Editing a minibinder against a DUF3168 protein

The target is a DUF3168 domain-containing protein from Oscillospiraceae.

Target sequence: MTKYEAIHAFFSSFGIPAYEEHSVPDYLDDAQTEENSPPYITYQAAADSFRGEPAAITADVWDCSESWQFVHEKAAEIAAYIGRFRRLVCDDGYIVVTKGSPFAQDYADGIYKRAYLNLNLTFITN

Starting minibinder: HLSPGERARLVRRYMPEMAELFREELAEYAEYLRSAQTSLGRKILILKILRRAYRRLLARHPRHEAVVREAAREFVREHQGDLRRMQRGEQ

All structures and changes in binding described here come from prediction, not from measurement.

What happens with the binder edits L45F and R73H? L45, on helix 2, rests against the target's I111, while R73, on helix 3, hydrogen-bonds to the backbone of target L28. Computed binding goes down, and the starting design remains the baseline. The variant has no reliable placement on the target, so its contacts cannot explain why.

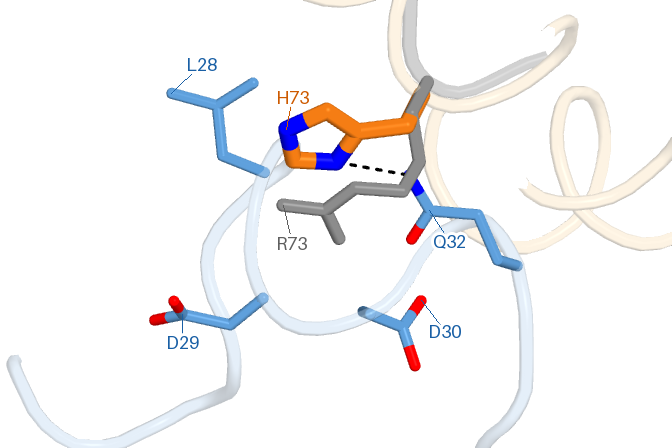
R73H is shown near target L28, D29, D30 and Q32, with the old side chain gray, the new one orange and target residues blue. Only one of the repeated predictions is pictured each time, with dashes for its possible hydrogen bonds; the text follows the consensus of the predictions, so the two can differ.

How does the binder respond to M18Y and R51Q? M18, on helix 1, has no lasting target contact, and R51, on helix 2, forms a salt bridge with target E35. Predicted affinity increases greatly, and both edits enter the baseline. Y18 only grazes target Q32, but Q51 lies against that residue and hydrogen-bonds to the target's N36, S37 and the backbone of A31 and E34. Glutamine's amide both donates and accepts hydrogen bonds, which probably suits this loop, although the two edits are not tested separately.

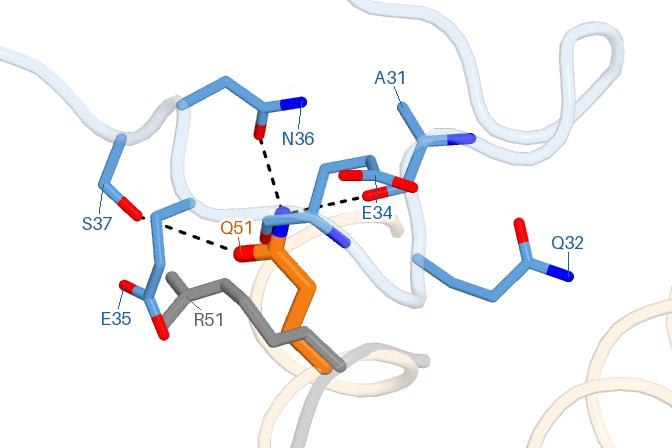
R51Q is shown with target A31, Q32 and E34 through S37.

What about Y32D, L50W and Y54R together? Binder Y32, on helix 1, touches target G110 and I111, while L50 and Y54, on helix 2, touch target Y27 and T33 respectively. The modelled interaction gets much weaker, and the edits are dropped. D32 keeps the same neighbors, W50 shifts to target Q32, and R54 pairs with target E34. A carboxylate beside the nonpolar I111 may be costly, as may the lost salt bridge from binder K43 to target D26.

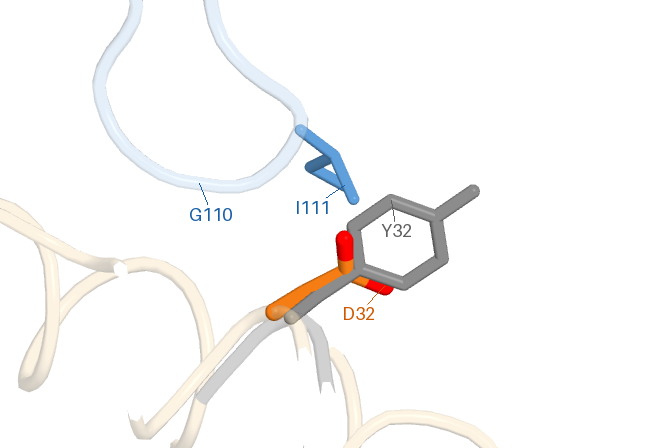
Y32D is shown beside target G110 and I111.

What do three tyrosines, Q37Y, T38Y and A72Y, do? In the binder's loop, Q37 and T38 hydrogen-bond to target D109, with Q37 also reaching the backbone of target A108. On helix 3, the A72 backbone bonds to target Q32. The variant is predicted to bind far worse, so the baseline stands. No dependable bound structure emerges; the rings might crowd these close polar contacts, but that is a guess.

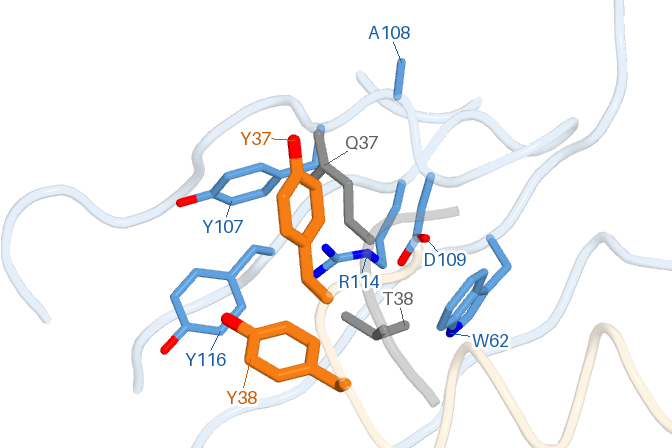
Q37Y and T38Y are shown with target residues including Y107, A108, D109 and R114.

Where does pairing T38H with L45F lead? Binder T38 holds target D109 through both backbone and side chain, and L45 touches target I111. Computed binding goes down sharply, and neither edit is kept. F45 spreads across target D109 through Y112, but H38 only brushes target D109 and R114, and binder Q37 loses its hydrogen bonds to that strand. The extra packing apparently cannot replace the loop's polar anchoring.

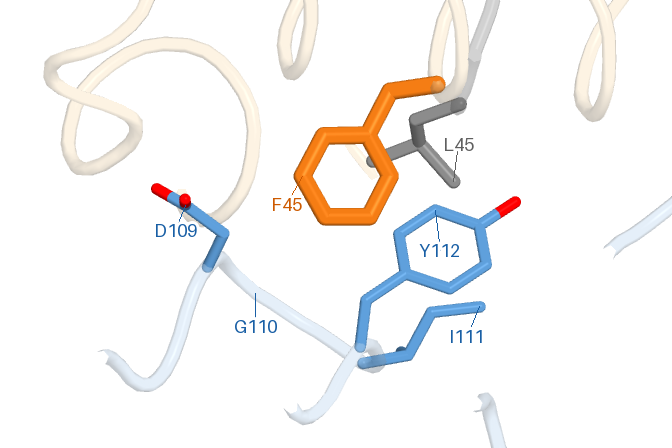
L45F is shown with target D109, G110, I111 and Y112.

How do Y32H and L50Y fare? Binder Y32 sits against target G110 and I111, and L50 against target Y27. The modelled interaction gets stronger, making this the new baseline. H32 retains both neighbors, while Y50 turns to target Q32 and T33. Histidine offers a compact, mostly neutral ring, which may suit this spot better than aspartate does, though either edit could account for the gain.

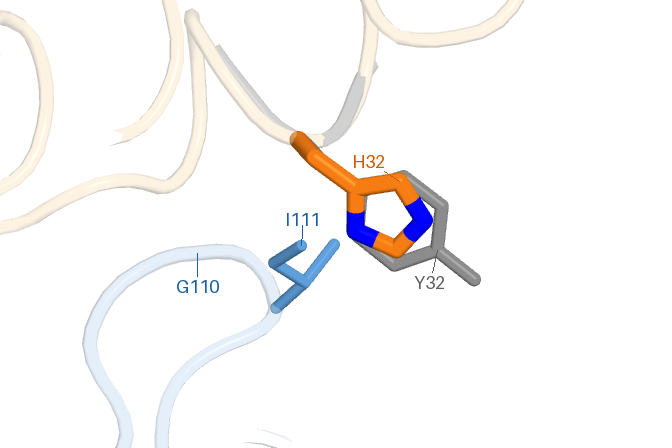
Y32H is shown next to target G110 and I111.

What follows from K48H, Y50L and V76A? On helix 2, K48 touches target I111 and Y50 touches target Q32 and T33; on helix 3, V76 meets target Y27 and L28. Predicted affinity increases, and all three edits carry forward. H48 stays on I111, the restored L50 contacts target Y27 and Q32, and A76 keeps Y27. Binder L47 and Q51 also regain contacts with target A31, suggesting that smaller side chains at 50 and 76 let the target loop settle closer.

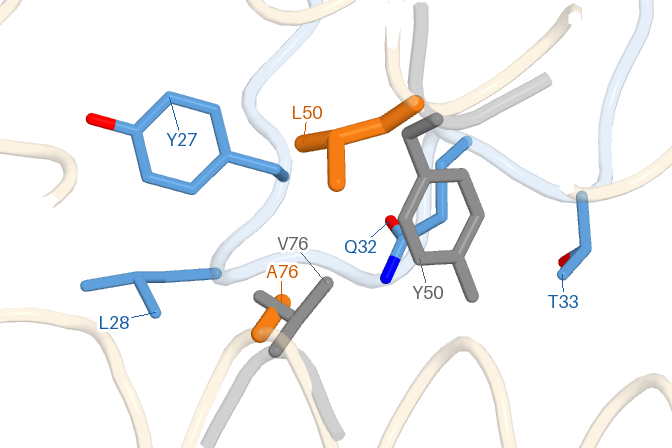
Y50L and V76A are shown with target Y27, L28, Q32 and T33.

What is the effect of L21F and E31P on helix 1? Neither original residue has a persistent contact with the target. Computed binding is essentially unchanged, and the baseline stays put. The replacements make no lasting contact either, which probably explains the result, even though proline can disturb a helix.

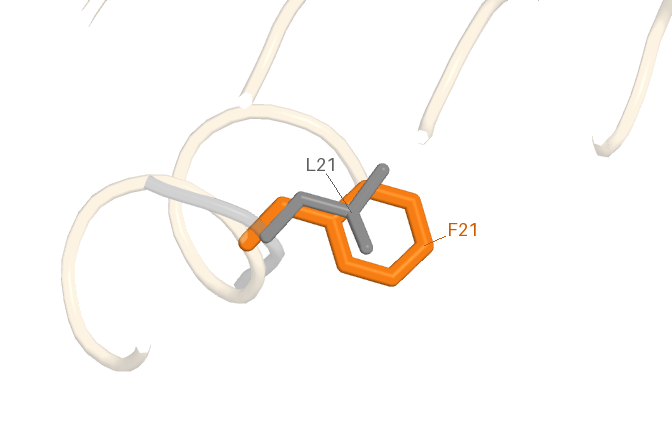
L21F is shown with no target residue near enough to draw.

How does a step combining Q37R and L47A turn out? Binder Q37 lies along target Y107, A108 and D109, while L47, on helix 2, nestles among target P25, Y27, A31 and Q32. The design is predicted to bind worse and is set aside. R37 preserves the hydrogen bonds to A108 and D109, but A47 reaches only Y27. Alanine likely leaves empty a space that leucine fills, although R37 may contribute too.

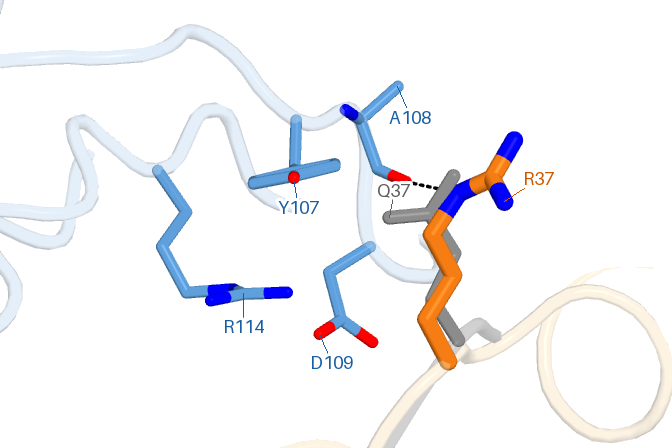
Q37R is shown with target Y107, A108, D109 and R114.

What if the edits are Q51L and R77K? Binder Q51 hydrogen-bonds to target N36 and the backbone of A31 and E34, and R77, on helix 3, forms a salt bridge with target D30. Predicted affinity decreases steeply, leaving the baseline as it is. L51 touches target Q32 through E35 without hydrogen bonds, and K77 trades its salt bridge for contact with target L28. This loop seems to need polar partners as well as a snug fit.

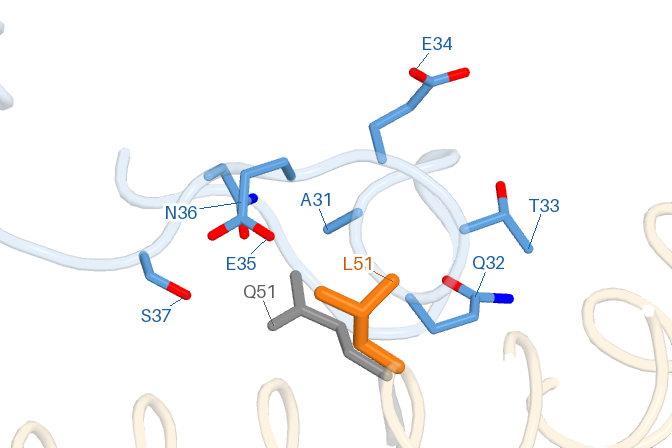
Q51L is shown along target residues A31 through S37.

What comes of L40I and G41D, near the start of helix 2? L40 fits against target V24, T42 and W62, while G41 lies just within reach of target W62, D109 and Y112. The modelled interaction gets far weaker, and both edits are discarded. The binder's position is too uncertain to read contacts from. Plausibly, aspartate is cramped there and repelled by D109, or isoleucine's branching fits poorly.

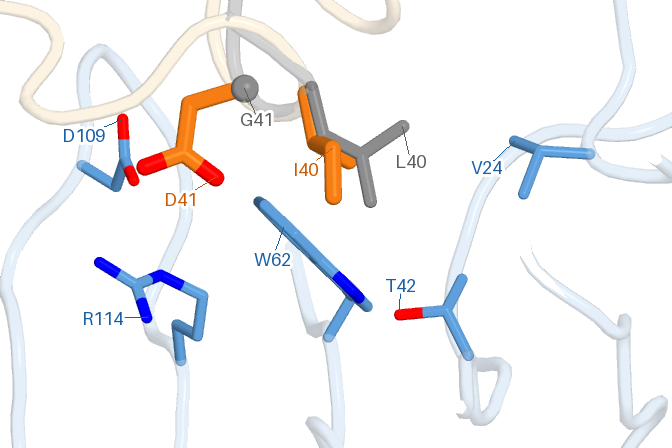
L40I and G41D are overlaid on the earlier design's pose, with target V24, T42, W62, D109 and R114.

How do A36Y and H48V play out? A36, in the binder's loop, skims target D109 and G110, and H48 leans on target I111. Computed binding goes down a long way, so the baseline holds. Y36 hydrogen-bonds to target D109 and R114, and V48 touches target P38, I111 and Y112. However, binder Q37 loses its hold on D109 and binder H32 leaves I111, so the new contacts may displace more useful ones.

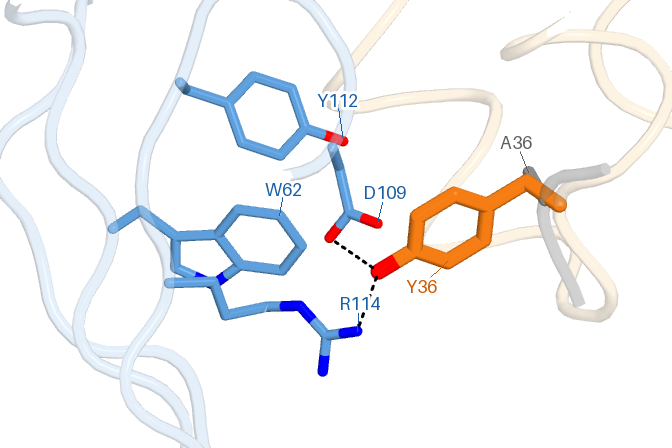
A36Y is shown with target W62, D109, Y112 and R114, with the old binder overlaid on the new pose.

What do L45M and R73K bring? Binder L45 touches target I111, while R73 now forms salt bridges with target D30 and E34 and a hydrogen bond with target T33. Predicted affinity stays about level, and the edits are not adopted. M45 reaches target I111 and Y112, and K73 simply rests against D30. Binder R69 picks up polar bonds to T33 and E34, perhaps making up for those that R73 supplied.

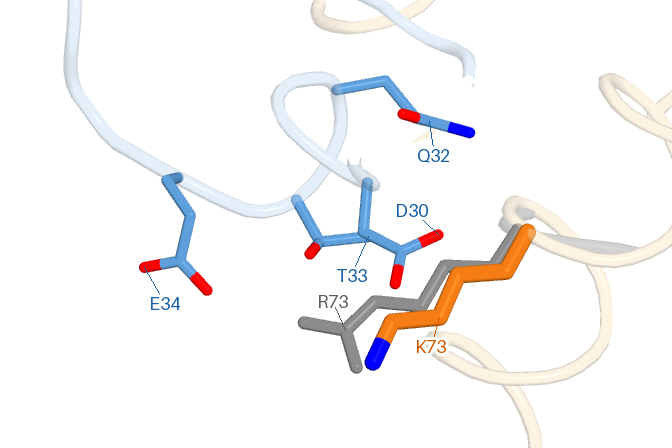
R73K is shown with target D30, Q32, T33 and E34.

And Y29F with R73M and A76E? Binder Y29, on helix 1, contacts target I111; R73 engages target D30, T33 and E34; and A76 touches target Y27. This variant is predicted to bind much worse and is left behind. F29 keeps I111, while M73 and E76 both meet target L28, with E76 bonding to its backbone. Removing a positive charge and adding a negative one probably sits badly with this acidic loop.

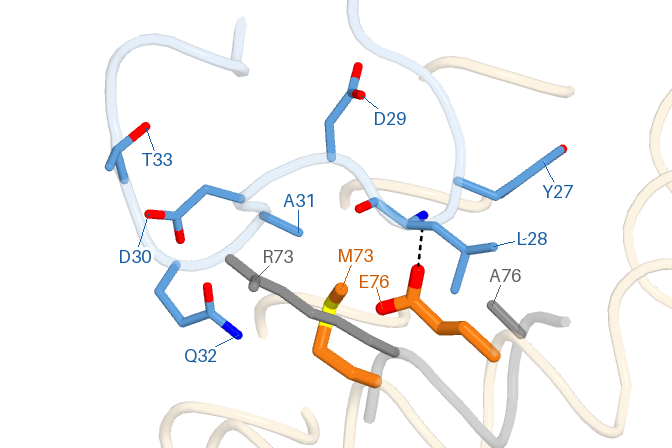
R73M and A76E are shown with target residues Y27 through T33.

What happens when H32Y, H48K and Q51R restore three starting residues? Binder H32 touches target G110 and I111, H48 also touches I111, and Q51 bonds to target A31, E34 and N36. The modelled interaction gets much weaker, and the baseline is retained. Y32 and K48 keep the same partners. R51 bonds to target E34, N36 and S37 but not A31, and binder L47 loses target P25 and Q32. The longer arginine may hold the loop in a poorer position, though this step does not isolate it.

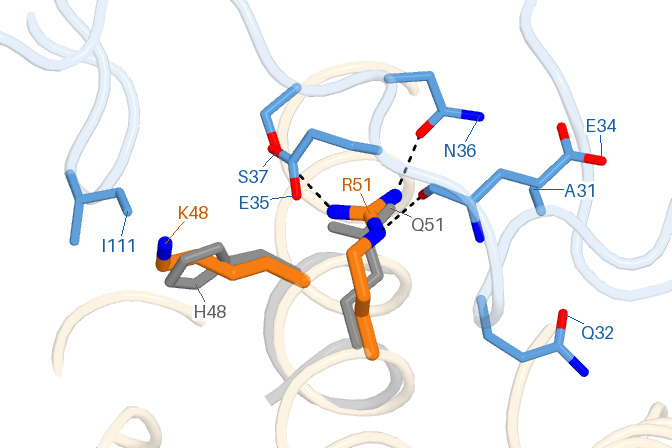
Q51R and H48K are shown with target residues including A31, E34, N36, S37 and I111.

How does the design take G41Y and R73H? Binder G41 makes only glancing contact with target W62, D109 and Y112, whereas R73 bonds to target D30, T33 and E34. Predicted affinity decreases greatly, and neither edit survives. Y41 presses on W62 and D109, while binder Q37 and T38 lose hydrogen bonds to D109. H73 touches only target D29. The tyrosine may wedge the binder's loop away, and histidine probably lacks the reach and charge of arginine.

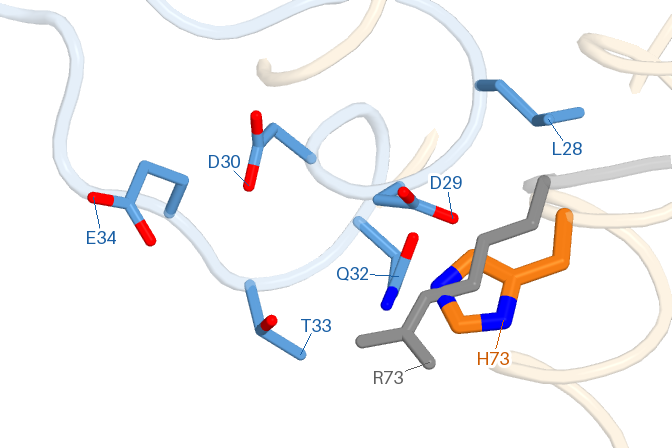
R73H is shown with target L28, D29, D30, Q32, T33 and E34.

What results from Y29F and L47Y? Binder Y29 lies against target I111, and L47 among target P25, Y27, A31 and Q32. Computed binding goes down, so the baseline is unchanged. F29 still meets I111. Y47 touches target P25, D26 and Y27 and hydrogen-bonds to target N36, but gives up A31 and Q32. The ring may fit this loop less well than leucine, although a cost from Y29F cannot be excluded.

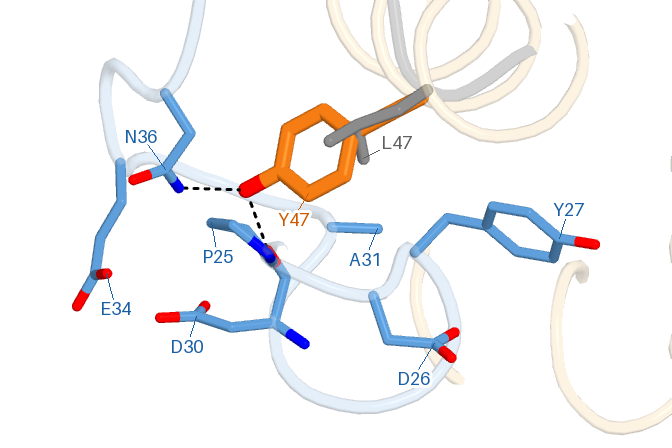
L47Y is shown with target residues including P25, D26, Y27, A31 and N36.

Where do L47S and L83Y leave the design? Binder L47 contacts target P25, Y27, A31 and Q32, while L83, on helix 3, meets Y27 through packing and a backbone hydrogen bond. It is predicted to bind far worse, and the edits are rejected. S47 scarcely reaches P25, Y27 and A31, and Y83 stays against Y27 without the hydrogen bond. A small polar serine probably cannot replace leucine's packing, though both edits may matter.

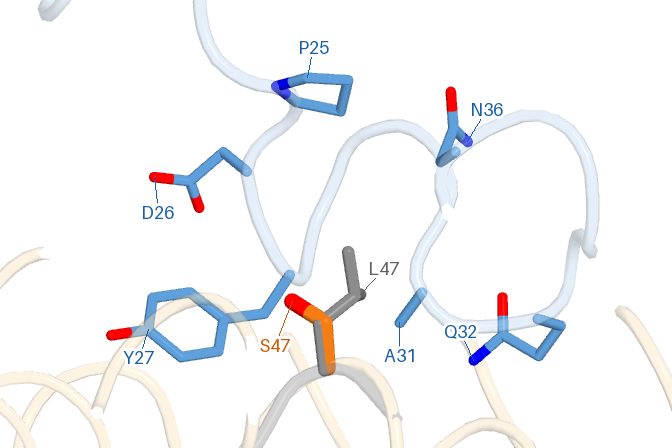
L47S is shown with target P25, D26, Y27, A31, Q32 and N36.

What about Q80R and D82E on helix 3? Q80 rests on target L28, and D82 has no regular target contact. The modelled interaction gets stronger, and both edits join the baseline. R80 still rests on L28 and E82 still has no regular partner, so the contacts do not explain the gain. Added positive charge near the acidic target loop is one possibility, and glutamate's greater preference for helices is another.

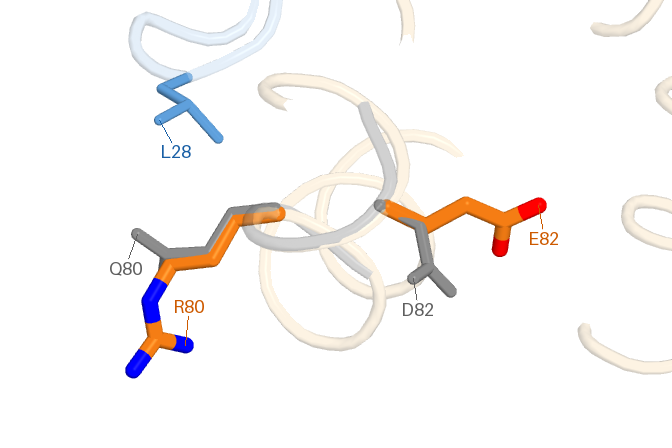
Q80R and D82E are shown with target L28.

That design is the best overall, and it is predicted to bind far better than the start. It carries M18Y, Y32H, K48H, R51Q, V76A, Q80R and D82E, with position 50 back at its original leucine.

Final sequence: HLSPGERARLVRRYMPEYAELFREELAEYAEHLRSAQTSLGRKILILHILQRAYRRLLARHPRHEAVVREAAREFAREHRGELRRMQRGEQ

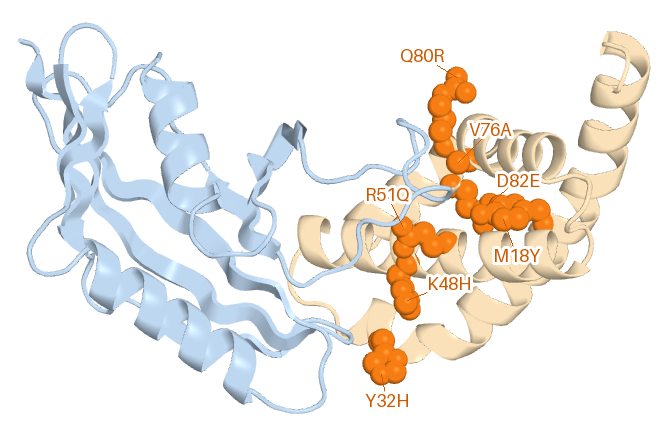
The whole final complex is shown with the target pale blue, the binder pale orange and the side chains that differ from the start as orange spheres.

So what does this target want from a binder? The predictions favor medium-sized aliphatic side chains along helix 2. Binder L40 and I44 cover the patch around target W62, L45 meets target I111 and Y112, and I46, L47 and L50 gather around target Y27. Designs with alanine, serine or tyrosine at 47, or phenylalanine at 45, all have lower predicted affinity, while methionine at 45 appears tolerated. Because every step combines edits, these preferences are inferences.

Along the target's acidic loop, from D26 to S37, the predictions favor a binder with glutamine at 51 to supply hydrogen bonds, a small residue at 76, and positive side chains nearby. Binder K43, R55, R73, R77 and R84 all form salt bridges there. Leucine or arginine at 51, methionine or histidine at 73, and glutamate at 76 look best avoided.

Around target D109, the predictions favor keeping the binder's Q37 and T38 hydrogen bonds, with small residues at 36 and 41 to leave them room. Beside target I111, they favor histidine at binder positions 32 and 48 and disfavor aspartate at 32. Bulky rings at binder positions 36, 37, 38 and 41 all accompany large predicted losses, even where they add contacts of their own.